Mutating a minibinder against S-adenosylmethionine decarboxylase proenzyme

Our target is a bacterial S-adenosylmethionine decarboxylase proenzyme.

Here is its sequence: MPRRRRLRGRVAATRPPSAPKRRHLGRHLLLDLYSCDRGVLSDVSAVEHVLVAAAKATGARVVDVVFHAFSPHGVSGVVVIAESHLSIHTWPEFRFASVDIFTCGTTVDPWKARAVLRRGFKAKRVEAQEIGRGAGPY

And here is the starting minibinder: QLIDDPNAGLDVVDDFVDNPDKFLDYMKKNGYKYSRKVMIVMGKYMLYFVKPKDKKYFIKEYKKILQ

The predicted pose of the binder on its target:
Amino acid sequence: MPRRRRLRGRVAATRPPSAPKRRHLGRHLLLDLYSCDRGVLSDVSAVEHVLVAAAKATGARVVDVVFHAFSPHGVSGVVVIAESHLSIHTWPEFRFASVDIFTCGTTVDPWKARAVLRRGFKAKRVEAQEIGRGAGPY
Amino acid sequence: QLIDDPNAGLDVVDDFVDNPDKFLDYMKKNGYKYSRKVMIVMGKYMLYFVKPKDKKYFIKEYKKILQ
Repeated sequence: MPRRRRLRGRVAATRPPSAPKRRHLGRHLLLDLYSCDRGVLSDVSAVEHVLVAAAKATGARVVDVVFHAFSPHGVSGVVVIAESHLSIHTWPEFRFASVDIFTCGTTVDPWKARAVLRRGFKAKRVEAQEIGRGAGPY
Repeated sequence: QLIDDPNAGLDVVDDFVDNPDKFLDYMKKNGYKYSRKVMIVMGKYMLYFVKPKDKKYFIKEYKKILQ
């Protein structure tokens, strides 16, 4: 019989409400975007616009941005948010983009960025994986 | 035969993020195409986009589809 691993959170009937569940300090969402629009991936302003929109969709407050267009192709960039950052690198020659989203706190949800990124880059396929960072205790 | 890739399910949800009721209708008609695991992932992902006041209703309706 398969059993799923369960997070702590059970409350005994004879006790006060339990302490809050322990959480990872951060969530790191890795997204690989396939079959993207080559023109969008080559355009540093378009890439910045999409990544900033994705950051806002998570509920994060954008603090700063740094974007660089490479020769002959490709864009790298970082969106700094109050809670952490998003980063991207594009390969227009392969119609591919790699996005890293590191988020902290309870009000920011990196998974909300997925739809924005898929739509903005016109990706036909998105592969997504989340990794927890900094599990307790400390 | 069933769609068992969670990312394929998530790609479908992306088309409905602005309209949870249309997502529920889609899943009533098309949910049989997905493994139960993928249907659960799709519902959890859609829930991020459901307004707080509507989340209880969404969960109730989606559980009927999962049965």

Every structure and binding outcome here is a computed prediction, and nothing has been measured.

We begin with D18A, whose predicted affinity sinks far below that of the starting design. The binder's Asp18 sits in a loop and forms a salt bridge with the target's Arg119. Alanine has no charge to offer, which may explain the loss, but the mutant cannot be placed reliably on the target, so we have no new contacts to inspect. The starting design remains the current lead.

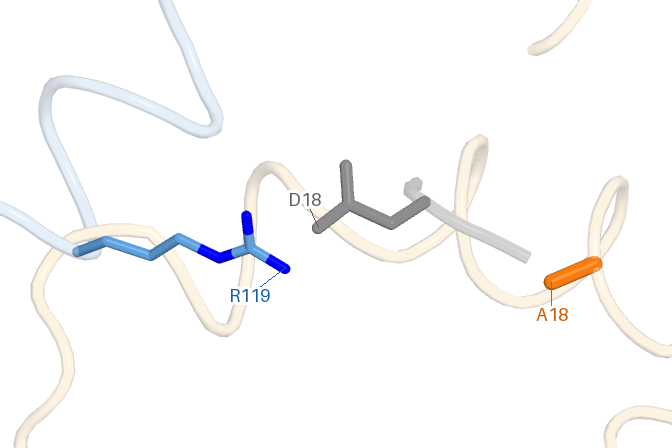
D18A laid onto the earlier pose, with the old side chain in gray, the new one in orange and the target's Arg119 in blue. Only one of the repeated predictions is pictured each time, with dashes for its possible hydrogen bonds; a bond that most other predictions lack is treated as absent in the text.

For Y48R, the predicted binding call is a gain. Tyr48, in the binder's third helix, rests against the target's Asp109, Trp111 and Lys112. Arginine still lies against Asp109 and Trp111, and adds a salt bridge to Asp109 and a backbone hydrogen bond to Lys112. Its long chain seems to stand in for the ring, while the new charge pair apparently outweighs its closeness to the target's positive Arg27. We carry Y48R forward in the current lead.

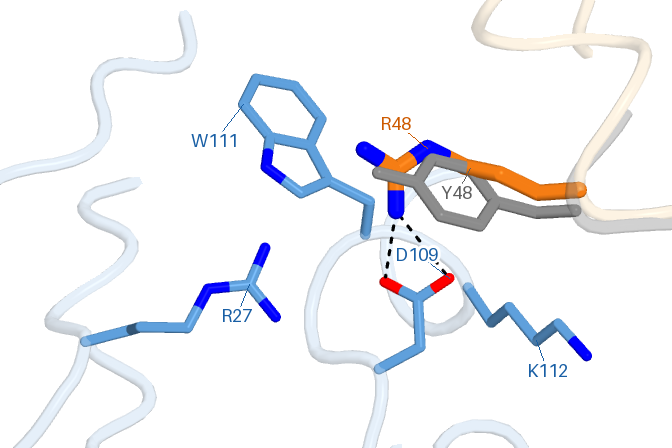
Y48R with the target's Arg27, Asp109, Trp111 and Lys112.

D15E is expected to make no real difference to binding. In the current lead, Asp15 on the first helix has no lasting contact with the target, whereas the longer glutamate reaches the target's Arg118 and forms a salt bridge. That arginine already pairs with the binder's Asp11, so perhaps another acidic partner adds little. We keep aspartate.

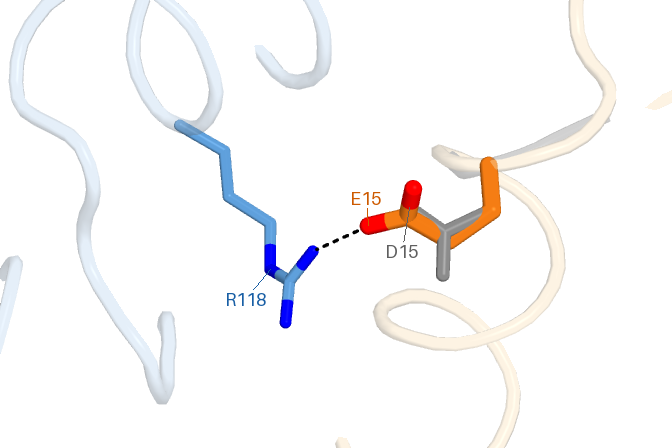
D15E beside the target's Arg118.

The D5A+D14S mutant is predicted to be a much weaker binder than the current lead. Alanine at loop position 5 removes a negative charge near the target's Glu127, which sounds helpful. But the binder's Asp14, on the first helix, pairs with the target's Arg114 and also touches Ala115 and Arg118, and serine keeps only the Ala115 contact. Nearby, the binder's Val17 loses touch with Ala115. The missing salt bridge is a plausible cause, although we cannot separate the mutations here, and neither is kept.

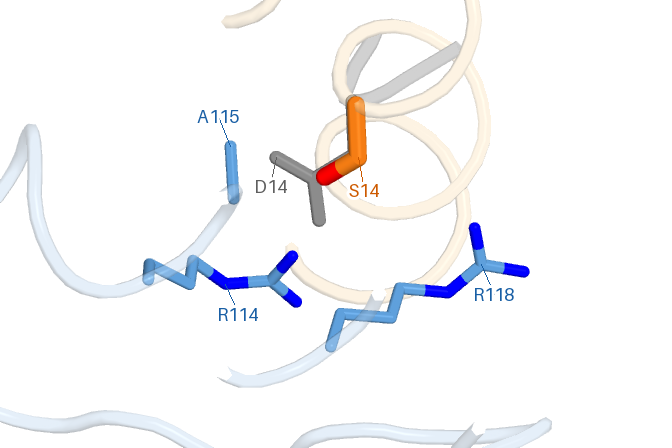
D14S with the target's Arg114, Ala115 and Arg118.

With R48H, the binder is expected to hold the target less tightly than the current lead does. Histidine still sits against the target's Asp109 and Trp111, but the salt bridge to Asp109 becomes a hydrogen bond, and the backbone bond to Lys112 goes. The binder's Asn7 also loses its hydrogen bond to the target's Glu127. A shorter, mostly neutral side chain seems a poorer partner for Asp109, and Arg48 stays.

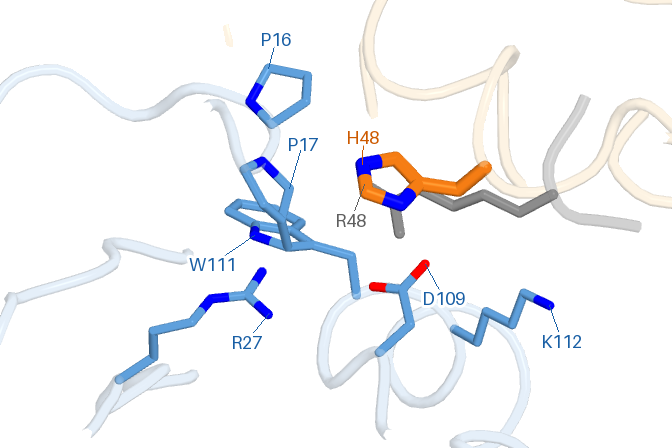
R48H among target residues including Arg27, Asp109, Trp111 and Lys112.

The computed affinity of N7E+D11L falls far below that of the current lead. Both positions lie on the binder's first helix. Asn7 hydrogen bonds to the target's Arg114, Glu127 and Ala128 backbone, while Asp11 forms salt bridges with the target's Arg114 and Arg118 and a hydrogen bond to the Val126 backbone. The pair of mutations presumably disrupts this polar network, but no trustworthy complex emerges to show how. We leave both behind.

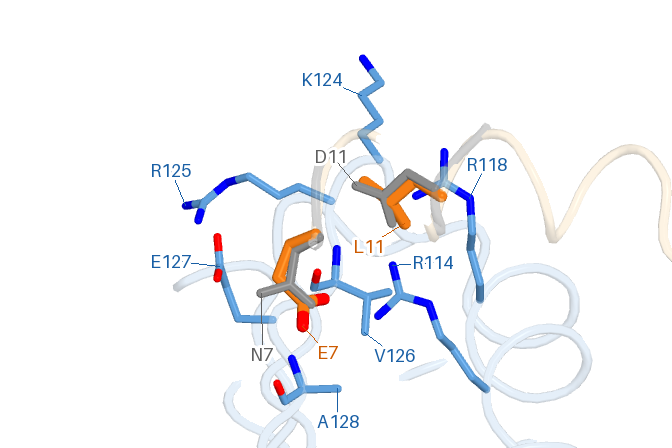
N7E+D11L laid onto the earlier pose, near the target's Arg114, Arg118 and Lys124 through Ala128.

For D11I, the computed verdict is a large loss of binding. Isoleucine nestles against the target's Arg118, Arg125 and Val126, but it cannot make aspartate's salt bridges or its hydrogen bond to the Val126 backbone. The binder's Asn7 also gives up its backbone bond to the target's Arg114. Hydrophobic contact looks like a poor trade for a carboxylate in such positive surroundings, and Asp11 stays.

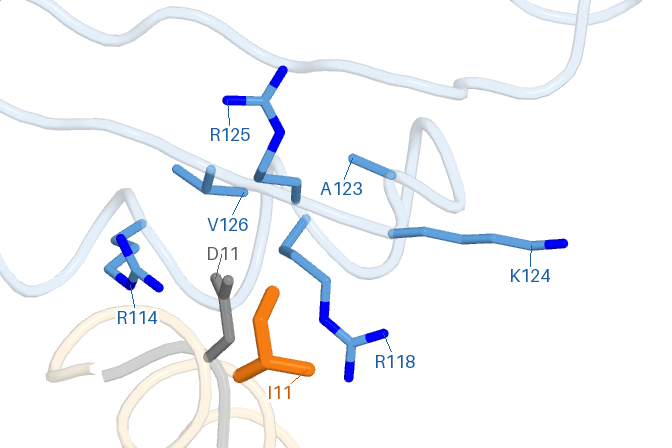
D11I with the target's Arg114, Arg118 and Ala123 through Val126.

V13A+D21N is predicted to improve binding a great deal. Position 13 is on the binder's first helix and position 21 on its second, and neither keeps up a contact with the target before or after, so the contacts do not explain this. Alanine generally suits a helix better than valine, and asparagine removes a charge, so the effect might come through the binder's own fold. We cannot say which mutation matters. Both join Y48R in the current lead.

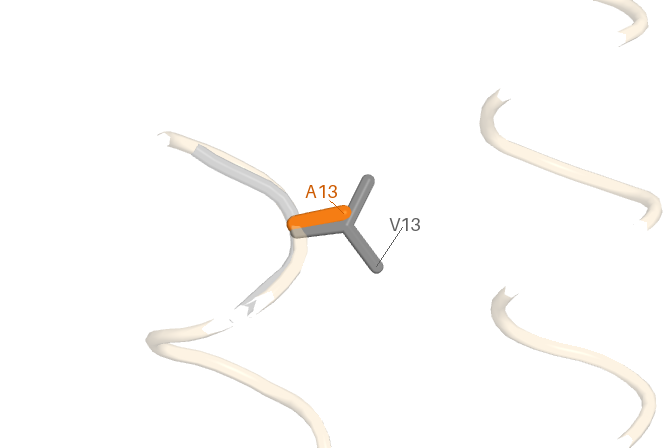
V13A, with no target residue near enough to be drawn.

The D11E mutant is modelled as a far weaker binder than the current lead. Glutamate keeps the negative charge and the hydrogen bond to the target's Val126 backbone, yet loses the salt bridges to Arg114 and Arg118 and the contact with Arg125. The binder's Asn7 also loses backbone hydrogen bonds involving the target's Arg114 and Ala128. So reach appears to matter here as well as charge, with an extra methylene enough to misplace the carboxylate. We retain Asp11.

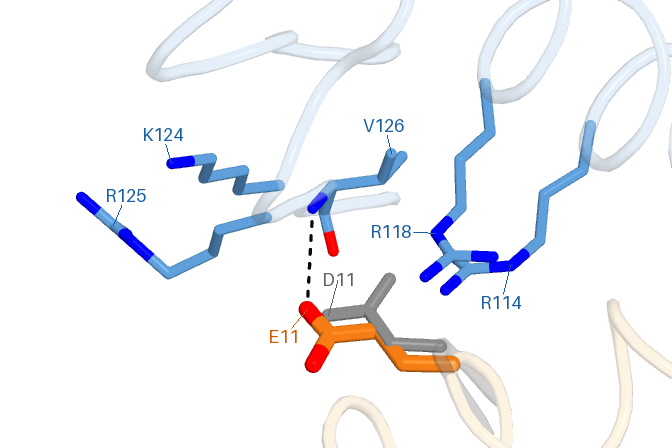
D11E with the target's Arg114, Arg118, Lys124, Arg125 and Val126.

D14F+D15W is predicted to bind much less tightly than the current lead. In this lead, Asp14 forms a salt bridge with the target's Arg114, and Asp15 now forms one with the target's Arg118. Bulky aromatic rings take away those charges and may crowd the helix face, though that is conjecture, because the mutant has no dependable position on the target. Both aspartates stay.

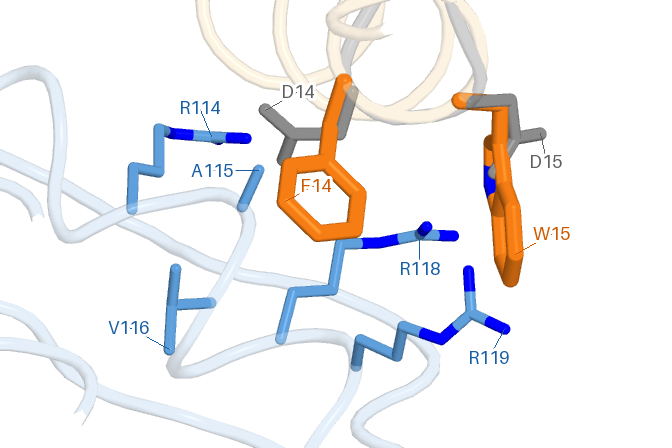
D14F+D15W laid onto the earlier pose, by the target's Arg114, Ala115, Val116, Arg118 and Arg119.

With R48D, the modelled affinity drops far below that of the current lead. The backbone hydrogen bond to the target's Lys112 survives, but the packing against Asp109 and Trp111 disappears, a negative charge now faces Asp109, and the binder shifts on the target. Alongside tyrosine and histidine, this suggests that the site prefers a long positive side chain, does less well with neutral rings and repels an acid. We keep Arg48.

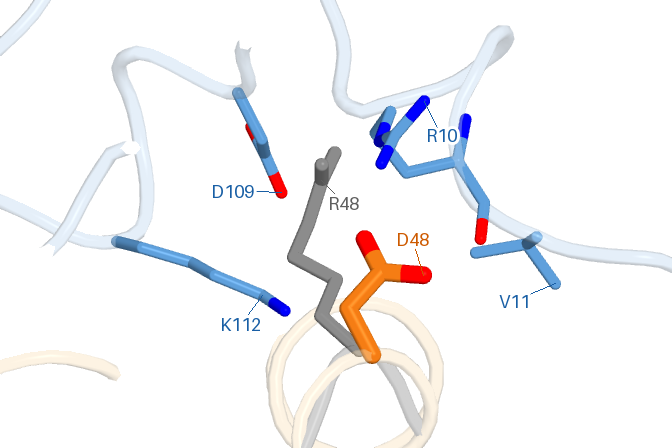
R48D, with the old binder laid onto the new pose, near the target's Arg10, Val11, Asp109 and Lys112.

The predicted call for D14E is a large loss of binding. The binder's Asp14 pairs with the target's Arg114 and leans on Ala115 and Arg118. Glutamate keeps all of that and adds packing against Arg114, a salt bridge to Arg118 and a hydrogen bond to the Ala115 backbone. These contacts do not account for the result, and they remind us that a busier interface need not be a better one. Asp14 stays.

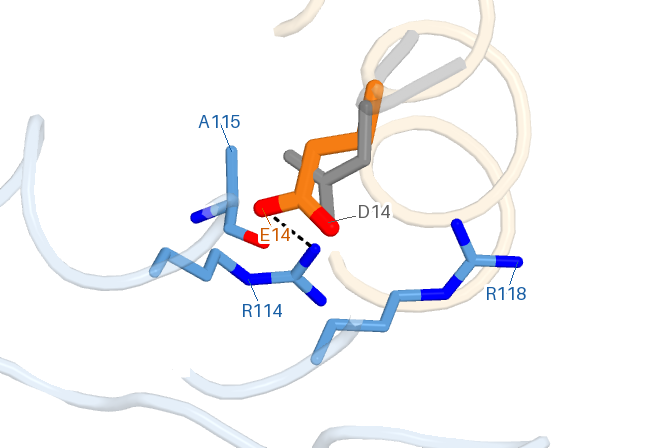
D14E with the target's Arg114, Ala115 and Arg118.

D11S is predicted to impair binding. Serine hydrogen bonds to the target's Arg114 and touches Arg118, but aspartate's salt bridges and its bond to the Val126 backbone are gone. The setback is milder than with isoleucine or glutamate, perhaps because a small polar group fits without disturbing the binder's Asn7. The current lead is unchanged.

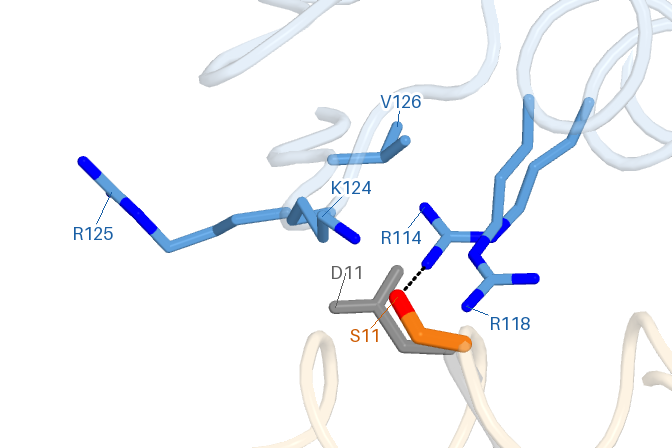
D11S with the target's Arg114, Arg118, Lys124, Arg125 and Val126.

N7E on its own is expected to give a weaker binder than the current lead. Glutamate preserves the hydrogen bond to the target's Ala128 backbone and trades asparagine's hydrogen bonds with Arg114 for a salt bridge. However, it also puts a negative charge against the target's Glu127, where asparagine offers a hydrogen bond, and the binder's Asp11 slips off the target's Arg125. Repulsion may well outweigh the new pairing, and we keep Asn7.

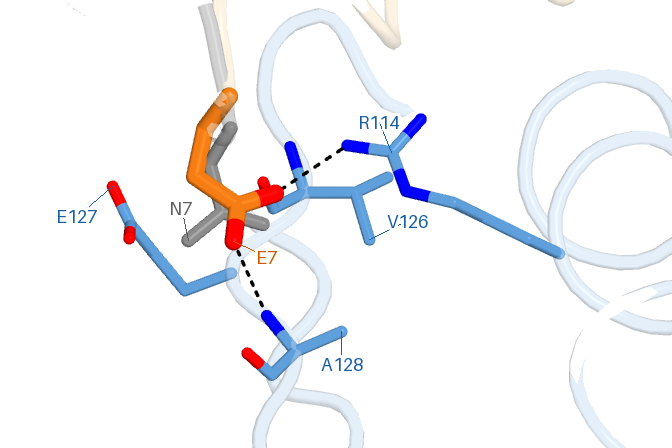
N7E with the target's Arg114, Val126, Glu127 and Ala128.

D5L is predicted to bind about as tightly as the current lead. Leucine removes the like-charge encounter between this binder loop and the target's Glu127, and finds no lasting contact of its own. That repulsion apparently costs little, which also makes D14S the likelier culprit in D5A+D14S. The mutation is not carried forward.

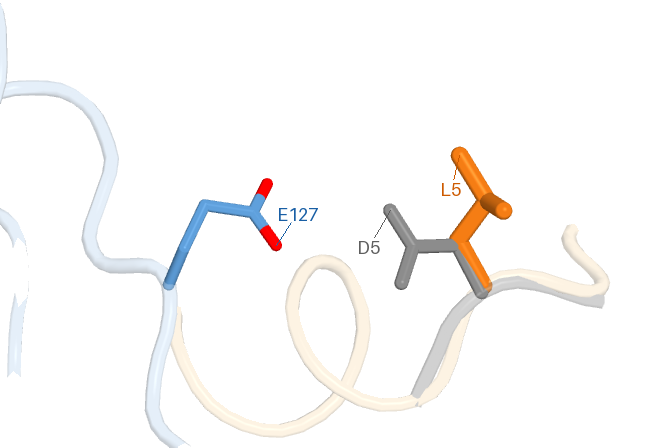
D5L near the target's Glu127.

The expected affinity of D5Y+L10Y sinks below that of the current lead. The binder's Tyr5 now touches and hydrogen bonds to the target's Glu127. On the first helix, Tyr10 keeps leucine's contact with the target's Arg114 and reaches Trp111, but loses the backbone hydrogen bond to Arg114. The binder's Asp15 also loses its salt bridge to the target's Arg118. The added bulk may unsettle the helix, though we cannot assign that to either tyrosine. Neither is kept.

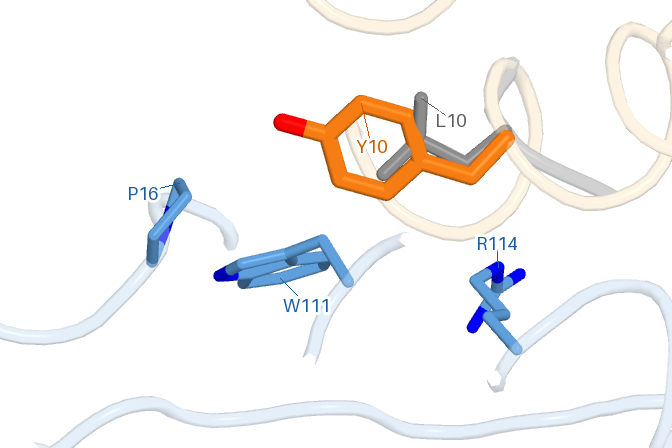
L10Y, with the old binder laid onto the new pose, near the target's Pro16, Trp111 and Arg114.

For L10G+D14P, the computed call is a heavy loss of binding. The binder's Leu10 and Asp14 both engage the target's Arg114, and these mutations remove leucine's packing surface and aspartate's charge. Glycine also loosens helices and proline tends to break them, so the first helix itself may suffer. The prediction settles on no convincing complex, and we discard both mutations.

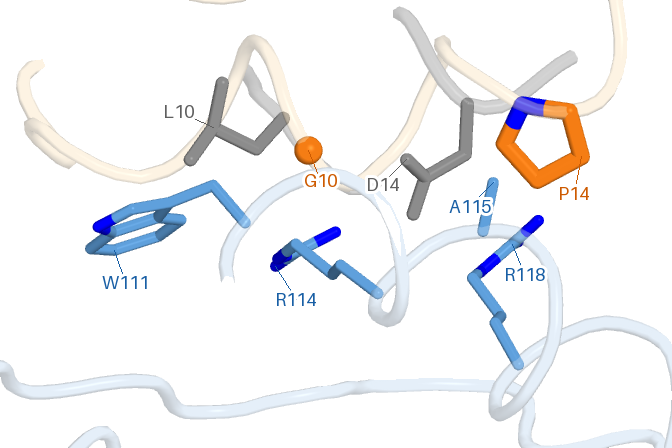
L10G+D14P laid onto the earlier pose, by the target's Trp111, Arg114, Ala115 and Arg118.

N7H is predicted to leave binding about where it is. The binder moves on the target, and histidine gives up asparagine's side-chain hydrogen bonds to the target's Arg114 and Glu127. Still, it keeps the backbone bond to Arg114 and the bond to the Ala128 backbone, and it lies against Glu127 and Ala128. This position seems to accept another largely neutral polar residue more readily than an acid. Asn7 remains in the current lead.

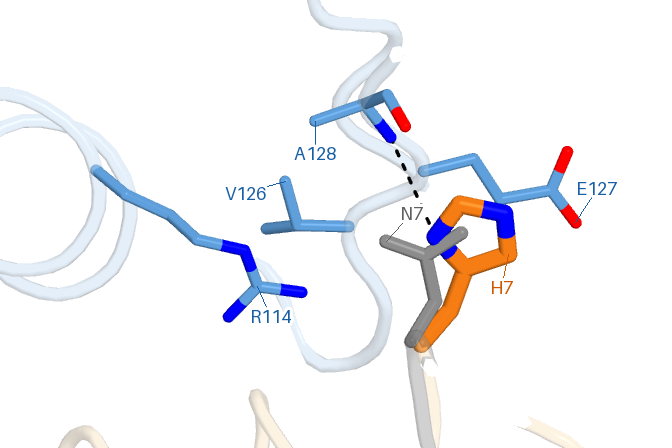
N7H with the target's Arg114, Val126, Glu127 and Ala128.

D11L on its own is modelled as a much weaker binder than the current lead. Leucine rests against the target's Arg118 and Lys124, with a backbone hydrogen bond to Arg118, but the salt bridges and the bond to the Val126 backbone vanish. As with isoleucine and glutamate, the binder's Asn7 loses its backbone bond to the target's Arg114, suggesting that a misfit at position 11 spreads along the helix. Asp11 stays.

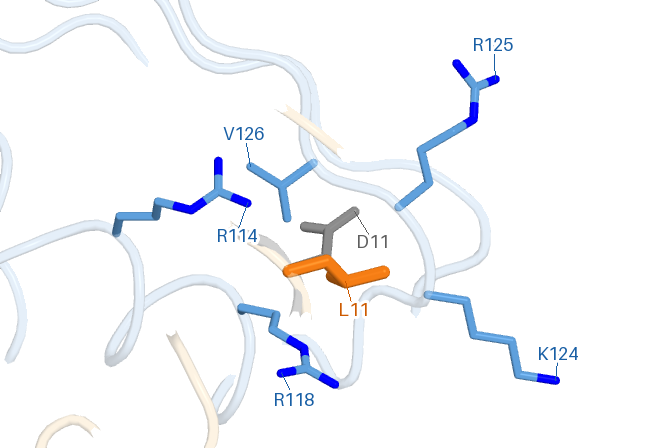
D11L with the target's Arg114, Arg118, Lys124, Arg125 and Val126.

The best design overall is therefore V13A+D21N+Y48R, which has a confidently modelled interface and is predicted to bind far better than the starting design.

Here is its sequence: QLIDDPNAGLDVADDFVDNPNKFLDYMKKNGYKYSRKVMIVMGKYMLRFVKPKDKKYFIKEYKKILQ

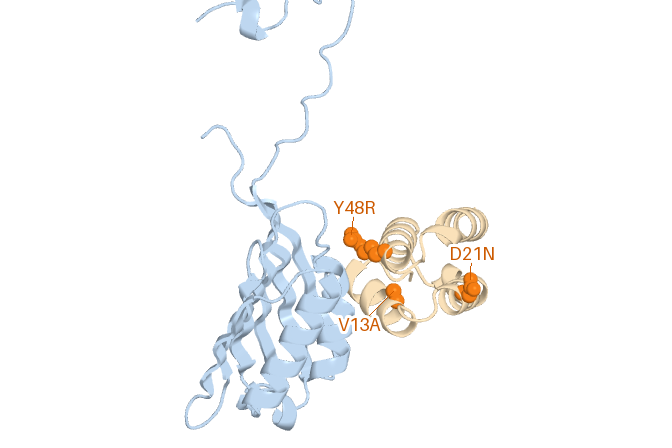
The whole final complex, with the target in pale blue, the binder in pale orange and the side chains changed by V13A+D21N+Y48R as orange spheres.

So what does this target want from a binder? The predictions favor short acidic side chains on the binder's first helix, facing the target's Arg114 and Arg118. The binder's Asp11 is the clearest case, since longer, smaller and hydrophobic replacements all fare worse. Position 14 also favors aspartate, even over glutamate, while position 15 accepts either acid. Position 7 suits a neutral polar residue, asparagine or histidine, that can hydrogen bond to the target's strand at Ala128.

On the binder's third helix, the predictions favor arginine at position 48, pairing with the target's Asp109 while lying against Trp111. The binder's Leu10, Val17, Tyr45 and Phe49 supply the surrounding packing, although none is tested alone. Ala13 and Asn21 are worth keeping together despite making no steady contact, and Asp18 looks worth keeping too, even though its salt bridge is absent from the final model. Position 5 has some freedom.

What the predictions tell us to avoid is an acid at binder position 7 or 48, where it meets an acid on the target, along with bulky or helix-breaking combinations on the first helix and any change to the charge or length of Asp11 and Asp14.